Target sequence, the bacterial large ribosomal subunit protein uL22: MEVKAIVKTVRVTPRKARLVLDEIRGLDVDHAAAILRYTPNSASKVIAKVLDSAIANATNNHQLDEEKLYISACYADEGVTMKRFRPRAKGSAAPIMKRTSHITVVVSERA

Starting binder, an antibody Fv with heavy and light chains: VH: EVQLQQSGPELEKPGASVKISCKASGYIFTFHRMNWVKQSNGKSLEWIGNIFPLLDLTSYNQKFKGRATLTVDKSSSTAYMQLKSLTSEDSAVYYCARKDLDIGSIAYWGQGTTLTVSS VL: DIQMTQSPASLSASVGETVTITCRASKNIGNYLAWYQQKQGKSPQLLVYNANSLFEGVPSRFSGSGSGTQFSLKINSLQPEDFGSYYCQHRYSSPRTFGGGTKLEIK

The predicted pose of the binder on its target:
Amino acid sequence: MEVKAIVKTVRVTPRKARLVLDEIRGLDVDHAAAILRYTPNSASKVIAKVLDSAIANATNNHQLDEEKLYISACYADEGVTMKRFRPRAKGSAAPIMKRTSHITVVVSERA
Amino acid sequence: EVQLQQSGPELEKPGASVKISCKASGYIFTFHRMNWVKQSNGKSLEWIGNIFPLLDLTSYNQKFKGRATLTVDKSSSTAYMQLKSLTSEDSAVYYCARKDLDIGSIAYWGQGTTLTVSS
Amino acid sequence: DIQMTQSPASLSASVGETVTITCRASKNIGNYLAWYQQKQGKSPQLLVYNANSLFEGVPSRFSGSGSGTQFSLKINSLQPEDFGSYYCQHRYSSPRTFGGGTKLEIK
């Protein structure tokens, strides 16, 4: 049984998110949770919240054994790219491109 | 060096409650589950449950669910097991025991706390 | 609950002998089994995890084997410090039950 959590349109680039997701793919949820807190950056913080949601869904809604849970899949999809301008900024009117991601974490019980 | 220091011996009457403490040192307390194990008659071992301090997640042996409560104090790196509605069958040595994150099994044990329940 | 049946319940052996202790699970638990040693008056200590992986600091005369439902702990060239009780425990699912133990006495 697979249980997933998704957060959409987060202000983290897909590349930055994928670097963190690659570190935790396939790990037990306890190990992944520790890694995400040990390596604090903006991507790790967002992914930790997504993982916490997946664990809570698995244990509360599906009665899965949390000690058997591992990250069976995780990925980042490209979200919208936001343009931001500083209309009052002198000489730096160039648009700022803010990439976003959709982050998915899937947990399953080990066989 | 990982060390688990448990509170001292307890003497209680049937129907009472007891709370045993386990102070941890030598590792990052929140990253490793703390298990509790009962040893009866110097031989029989029973897993009571564990707690993951990072997320406050508990898992209990159904035999003890409703009577045992596992908690932690992250600021003092201390785990607690409360056992209520005591009977003489609860007389035993109780261990806190830390699961190793990488190994997945209990790797480090406290010294044990003797509980005696008698009228 | 998964029952863990250990045999023998007690065993006497001489220093230098090789002994084998077995543990049988009532359900396939893969390799999610650990072995513990408990000396008289002491807390248990981890010997083997994941059925056949030796915990650090444990002498190489100890070895674990098996998978699924049948597991063994072998002690080669028994030493005086090896006497005590031995327990298996699975971590396949809740509850993480222990075997009944094997008391090893040195002749």
């Amino acid at each position: 049984m697979e249980v997933k959590a998704i957060v959409k349109t987060v202000r983290v680039t897909p590349r930055k998110a994928r670097l963190v997701l690659d570190e935790i793919r396939g790990l037990d949820v306890d190990h992944a949770a520790a890694i995400l807190r040990y390596t604090p950056n903006s991507a790790s913080k967002v992914i930790a919240k997504v993982l916490d949601s997946a664990i809570a869904n698995a244990t509360n809604n599906h009665q899965l054994d949390e000690e058997k849970l591992y990250i069976s899949a995780c990925y980042a999809d490209e979200g919208v790219t936001m343009k931001r301008f500083r209309p009052r900024a002198k000489g730096s009117a160039a648009p700022i491109m803010k990439r976003t991601s959709h982050i998915t974490v899937v947990v399953s019980e080990r066989a | 060096e990982v060390q688990l220091q448990q509170s001292g011996p307890e003497l209680e009457k049937p129907g009472a409650s007891v709370k045993i403490s386990c102070k941890a040192s030598g590792y990052i307390f929140t990253f490793h589950r703390m298990n509790w194990v009962k040893q009866s008659n110097g031989k029989s071992l029973e897993w009571i449950g564990n707690i993951f301090p990072l997320l406050d997640l508990t898992s209990y042996n159904q035999k003890f669910k409703g009577r045992a409560t596992l908690t932690v104090d992250k600021s003092s790196s201390t785990a607690y097991m409360q056992l209520k509605s005591l009977t003489s069958e609860d007389s035993a040595v109780y261990y806190c025991a830390r699961k190793d994150l990488d190994i997945g099994s209990i790797a480090y044990w406290g010294q044990g706390t003797t509980l005696t329940v008698s009228s | 609950d998964i029952q863990m049946t250990q045999s023998p319940a007690s065993l006497s052996a001489s220093v230098g002998e090789t002994v084998t202790i077995t543990c049988r699970a009532s359900k396939n638990i893969g390799n999610y089994l650990a072995w513990y040693q408990q000396k008289q008056g002491k807390s248990p200590q981890l010997l083997v995890y994941n059925a056949n992986s030796l915990f650090e600091g444990v002498p190489s005369r100890f070895s674990g084997s098996g998978s699924g439902t049948q597991f063994s702990l072998k002690i080669n060239s028994l030493q005086p410090e090896d006497f005590g009780s031995y327990y298996c425990q699975h971590r396949y699912s809740s509850p993480r039950t222990f075997g009944g133990g094997t008391k090893l006495e040195i002749k």

The site is mostly helical. It includes target Asp30 and His31, a largely nonpolar patch around Ala33, Ala34 and Tyr38, the charged run from Asp65 to Lys68, and the terminal Ala111. Residues are numbered sequentially along each chain, not by an antibody scheme.

All structures and binding changes here come from a computational model, and none is measured. Each mutant is built on and compared with the reference, the best design so far.

## Mutant 1

Light Ser93, in CDR-L3, grazes target Asp65 and Lys68. What is the predicted effect of S93F on binding?

Result: Strongly negative. The model finds no reliable binding pose, perhaps because a bulky ring fits poorly beside these charged residues.

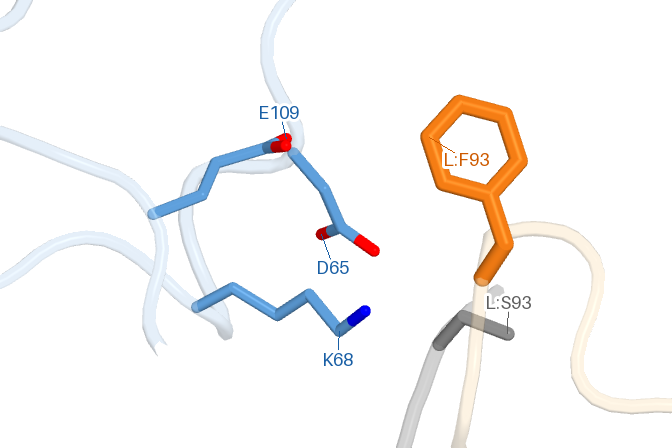
Light S93F near target Asp65, Lys68 and Glu109, with the old side chain gray, the new one orange and the target blue. The close-ups each come from a single predicted structure, whose polar contacts are dashed; some don't hold up in repeat predictions, and the text doesn't count them.

## Mutant 2

Heavy Leu101, in CDR-H3, rests against target Asp30 and His31. Does L101F make the modelled association less stable?

Result: No, predicted stability is about the same. Phenylalanine keeps these contacts and reaches target Ala34, so there seems to be room for a ring but little reward. Leucine stays.

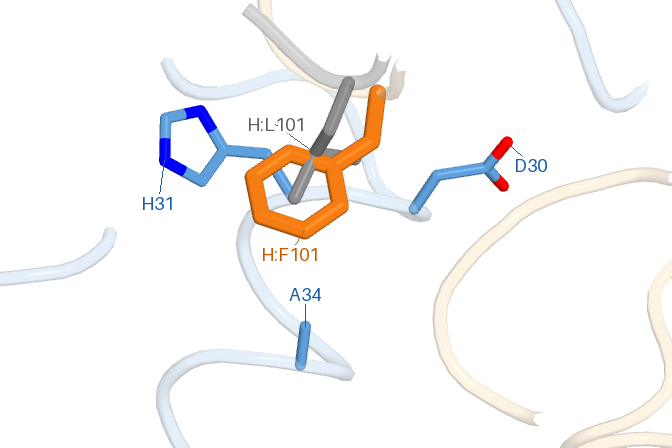
Heavy L101F with target Asp30, His31 and Ala34.

## Mutant 3

Heavy Ser105, in CDR-H3, has no lasting contact with the target. Does S105V help or harm predicted binding?

Result: It helps, and becomes the reference. Valine makes no lasting contact either. Elsewhere, light Tyr92 gains a backbone hydrogen bond to target Lys68, while heavy Arg33 loses its salt bridge to target Glu67. The benefit may be indirect, through the shape of the loop.

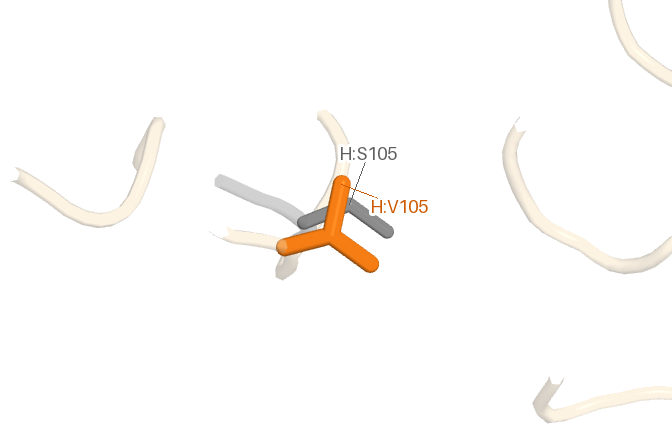
Heavy S105V, with no target residue close enough to draw.

## Mutant 4

Heavy Ile28, in CDR-H1, brushes target Tyr38, and light Ser93 brushes target Asp65. How does heavy I28V + light S93G affect predicted binding?

Result: Very negatively, with no dependable pose. Valine shortens a nonpolar side chain and glycine may loosen CDR-L3, but their effects cannot be separated.

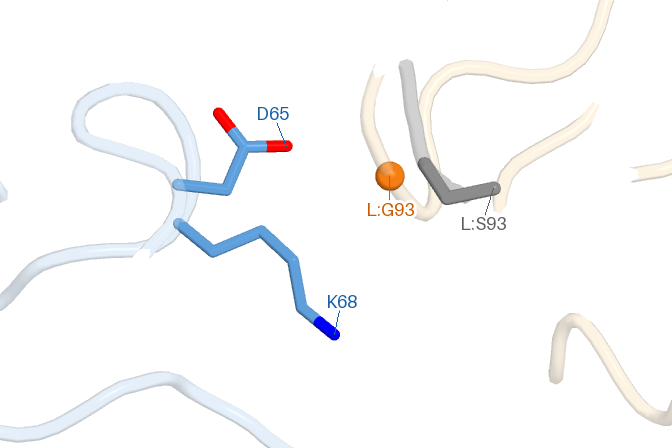
Light S93G with target Asp65 and Lys68.

## Mutant 5

In CDR-H2, heavy Phe52 lies against target Asp30 and Ala33, and heavy Leu57 skims target Ile55 and Glu66. Does F52Y + L57P destabilize the modelled complex?

Result: Yes, it is predicted to be far less stable, and no convincing pose emerges. The added hydroxyl could crowd the interface, or proline could distort the loop.

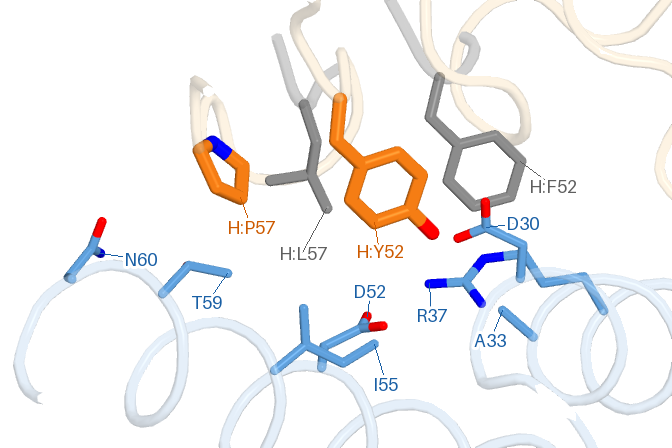
Heavy F52Y + L57P with nearby target residues, including Asp30, Ala33 and Ile55.

## Mutant 6

Light Tyr32, in CDR-L1, grazes target Arg110 and Ala111, and light Tyr92 makes a backbone hydrogen bond to target Lys68. Is Y32L + Y92W expected to help or harm binding?

Result: It harms predicted binding. Leu32 has no stable target contact, and Trp92 only brushes Lys68. The larger ring may shift the loop out of hydrogen-bonding position, though either swap could be responsible.

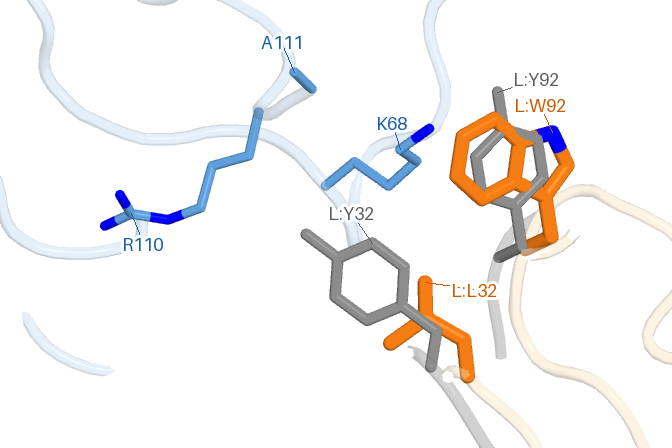
Light Y32L + Y92W with target Lys68, Arg110 and Ala111.

## Mutant 7

Heavy Thr58, in CDR-H2, just reaches target Glu66, while light Gly30, in CDR-L1, has no lasting target contact. What does heavy T58I + light G30N do to predicted binding?

Result: The effect is positive, and both swaps enter the reference. Ile58 remains marginal to Glu66, while Asn30 hydrogen-bonds to the backbone of target Ala111. An amide suits exposed backbone, making this a plausible source of the gain, but neither swap is tested alone.

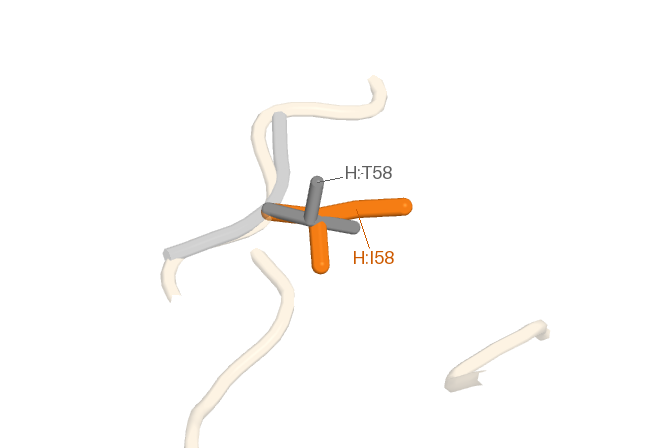
Heavy T58I, with no target residue near enough to show.

## Mutant 8

Heavy Arg33, in CDR-H1, lies against target Asp30, Glu66 and Glu67, forming salt bridges with Asp30 and Glu66. Light Tyr32 skims target Arg110 and Ala111. Does heavy R33I + light Y32F make the modelled association less stable?

Result: Yes, predicted stability falls. Ile33 keeps only its packing against Asp30, and Phe32 settles against Arg110. Heavy Leu55 gains contact with target Asp52 and Ile55, and heavy Leu57 with target Thr59, while heavy Leu54 leaves target Ala33. The new packing probably cannot make up for the lost charge pairing.

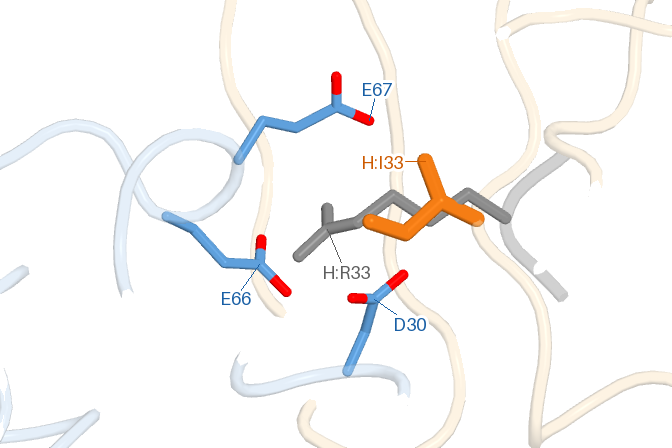
Heavy R33I with target Asp30, Glu66 and Glu67.

## Mutant 9

Heavy Phe31, in CDR-H1, covers target Ala34, Arg37 and Tyr38. Does F31V help or harm predicted binding?

Result: Neither, really, so phenylalanine stays. Valine keeps Ala34 and Tyr38 but gives up Arg37. A new hydrogen bond from heavy Thr30 to target Tyr38 may offset the smaller nonpolar surface.

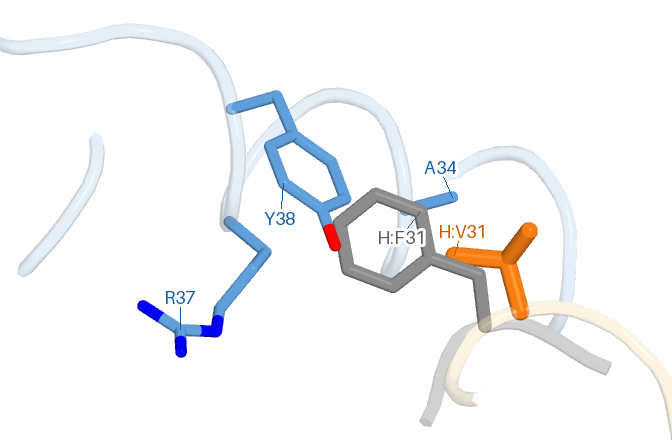
Heavy F31V with target Ala34, Arg37 and Tyr38.

## Mutant 10

Heavy Arg33 pairs with target Asp30 and Glu66, and heavy Ser59, in CDR-H2, hydrogen-bonds to that same glutamate. What is the predicted effect of R33A + S59A on binding?

Result: Strongly negative. Neither alanine holds on to the target. Heavy Leu55 again meets target Asp52 and Ile55, heavy Leu57 leans on Glu66, and heavy Leu54 loses target Ala33. Stripping polar partners from the target's acidic side chains is the likely cost.

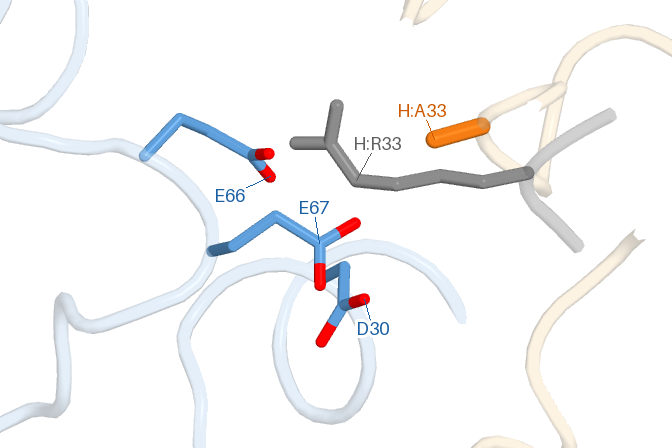
Heavy R33A with target Asp30, Glu66 and Glu67.

## Mutant 11

Heavy Phe52 sits against target Asp30, and heavy Leu101 against target Asp30 and His31. Does F52H + L101Y destabilize the modelled complex?

Result: Yes, predicted stability drops sharply, leaving no trustworthy pose. Since phenylalanine is tolerated at heavy 101, a ring there is unlikely to be the whole problem. The added polarity at either position could be at fault.

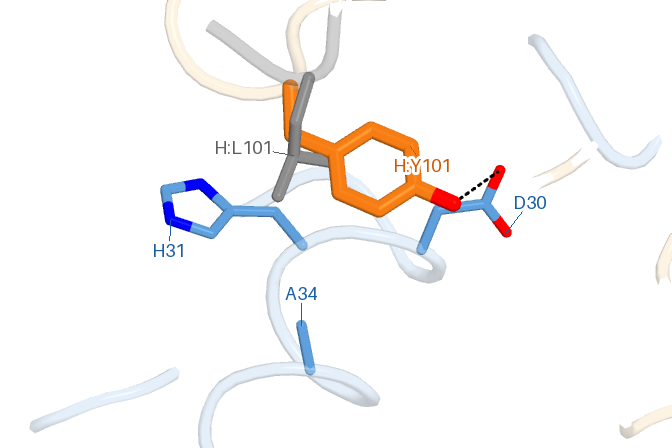
Heavy L101Y with target Asp30, His31 and Ala34.

## Mutant 12

Heavy Ile28 now rests on target Tyr38, and heavy Leu54, in CDR-H2, on target Ala33 and Arg37. Is I28V + L54M expected to help or harm binding?

Result: It harms predicted binding. Methionine keeps leucine's contacts, but the shorter valine loses its hold on Tyr38. That loss is the visible suspect, although methionine's flexibility may also matter.

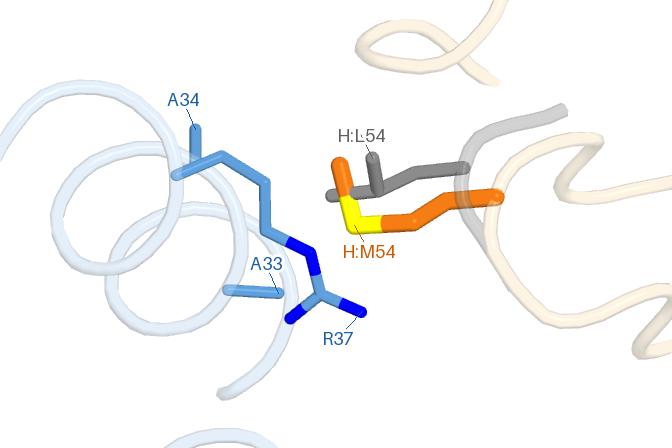
Heavy L54M with target Ala33, Ala34 and Arg37.

## Mutant 13

Heavy Phe52 lies against target Asp30. How does F52Y on its own affect predicted binding?

Result: Very negatively. Tyrosine still meets Asp30, but heavy Arg33 no longer packs against target Glu66, and light Tyr92 loses its backbone hydrogen bond to target Lys68. The extra hydroxyl seems to disturb a close fit, and could be enough to account for the loss in mutant 5.

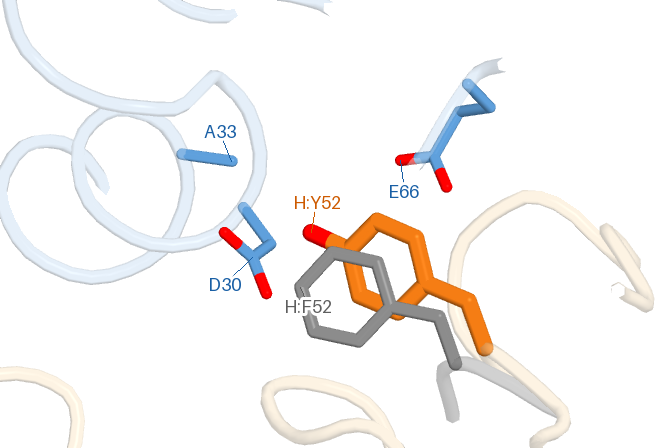
Heavy F52Y with target Asp30, Ala33 and Glu66.

## Mutant 14

Heavy Asn50, in CDR-H2, hydrogen-bonds to target Glu67, and light Tyr32 grazes target Arg110 and Ala111. Does heavy N50F + light Y32N make the modelled association less stable?

Result: Yes, it is predicted to be much less stable. Phe50 presses against Glu67 without the hydrogen bond, Asn32 only brushes Ala111, and heavy Arg33 loses its packing with target Glu66. Covering a carboxylate with a nonpolar ring is probably costly, though the light swap may contribute.

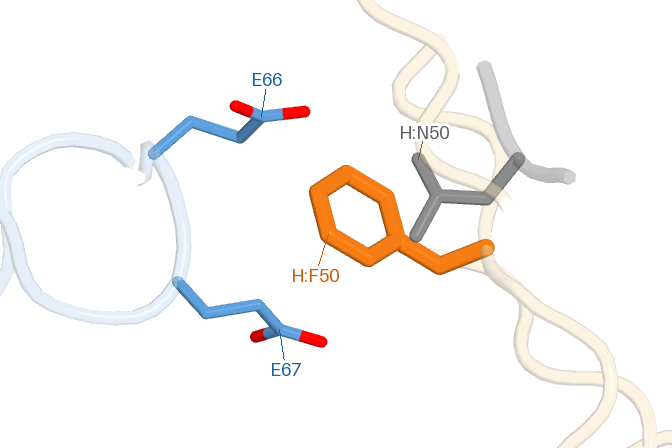
Heavy N50F with target Glu66 and Glu67.

## Mutant 15

Heavy Asp102, in CDR-H3, just reaches target His31, and light Tyr32 skims target Arg110 and Ala111. Does heavy D102L + light Y32E help or harm predicted binding?

Result: It helps, and both swaps join the reference. Leu102 packs against His31, and Glu32 forms a salt bridge with target Lys68. Each offers a likely benefit: leucine replaces a negative charge near an acidic surface, and glutamate supplies one to a lysine. Their shares of the gain are unknown.

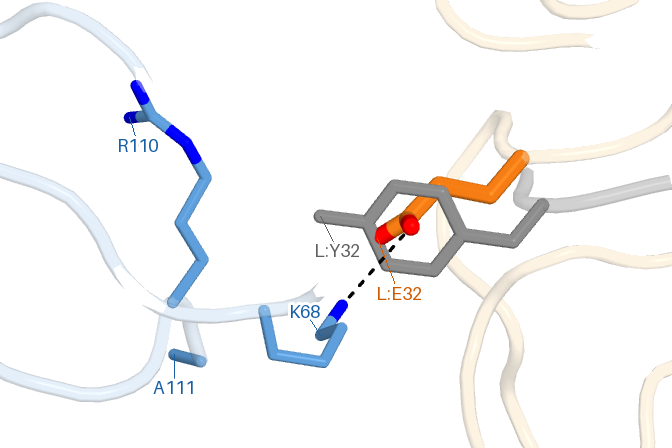
Light Y32E with target Lys68, Arg110 and Ala111.

## Mutant 16

Heavy Phe31 covers target Ala34, Arg37 and Tyr38, and heavy Leu102 rests on target His31. What does F31W + L102V do to predicted binding?

Result: The effect is negative. Trp31 keeps Ala34 and Tyr38 but loses Arg37, and Val102 hardly reaches His31. Heavy Leu54 gains target Ala34, but heavy Ile28 leaves Tyr38 and light Tyr92 loses its bond to target Lys68. Tryptophan may be too bulky, valine too short, or both.

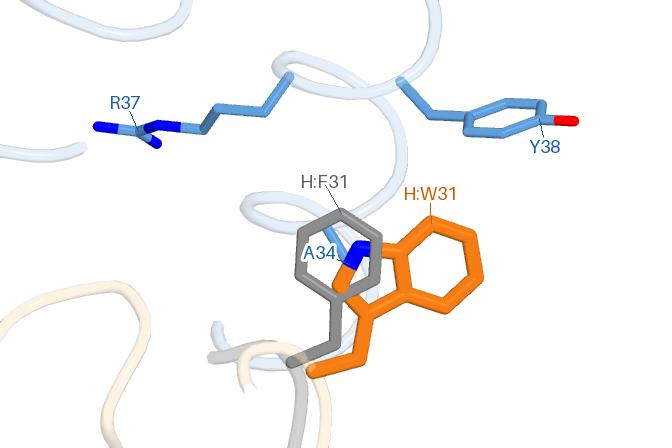
Heavy F31W with target Ala34, Arg37 and Tyr38.

## Mutant 17

Heavy Leu102 lies against target His31. Does L102P destabilize the modelled complex?

Result: Yes, predicted stability falls. Proline still packs against His31, and heavy Lys99 gains a salt bridge to target Asp30, so the contacts do not explain the loss. Proline may strain the CDR-H3 backbone.

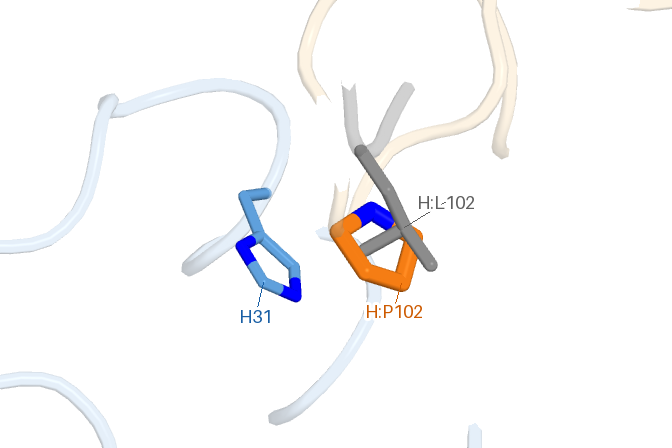
Heavy L102P with target His31.

## The final design

The best design overall is mutant 15, carrying heavy T58I + D102L + S105V and light G30N + Y32E. It is predicted to bind far better than the start, and its interface is modelled with confidence.

Final sequences: VH: EVQLQQSGPELEKPGASVKISCKASGYIFTFHRMNWVKQSNGKSLEWIGNIFPLLDLISYNQKFKGRATLTVDKSSSTAYMQLKSLTSEDSAVYYCARKDLLIGVIAYWGQGTTLTVSS VL: DIQMTQSPASLSASVGETVTITCRASKNINNELAWYQQKQGKSPQLLVYNANSLFEGVPSRFSGSGSGTQFSLKINSLQPEDFGSYYCQHRYSSPRTFGGGTKLEIK

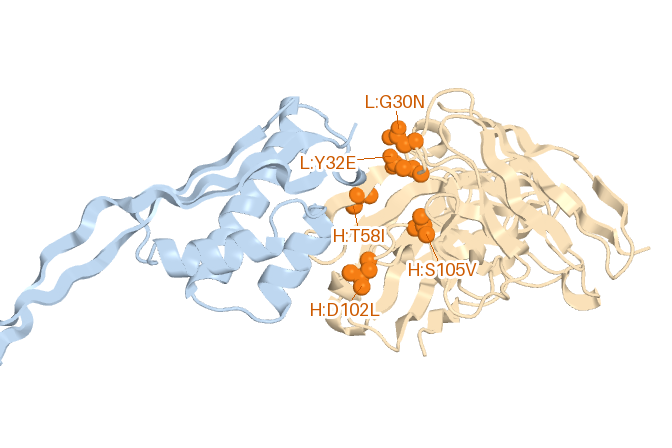
The final complex, with the target pale blue, the binder pale orange and the side chains that differ from the start as orange spheres.

## What this target wants

The predictions favor positive charges and hydrogen-bond donors facing the target's acidic residues. Heavy Arg33 pairs with target Asp30 and Glu66, heavy Lys99 with Glu67, and light Arg96 with Asp65 and Glu67. Heavy Asn50 and Ser59 add hydrogen bonds to the glutamates. Mutants that put nonpolar residues at heavy 33, 50 or 59 all fare worse, though each carries a second swap.

Along the neighboring helix, the model favors nonpolar packing: heavy Ile28, Phe31 and Leu54 on the patch from target Ala33 to Tyr38, and heavy Phe52, Leu101 and Leu102 on target Asp30 and His31. Valine is tolerated at heavy 31 and phenylalanine at heavy 101. Valine at heavy 105 appears to help from outside the interface.

On the light chain, the favored design offers target Lys68 an acid at position 32 and a backbone hydrogen bond from Tyr92, with an amide at position 30 for the backbone of target Ala111.

The clearest things to avoid, each predicted to weaken binding on its own, are tyrosine at heavy 52, phenylalanine at light 93 and proline at heavy 102.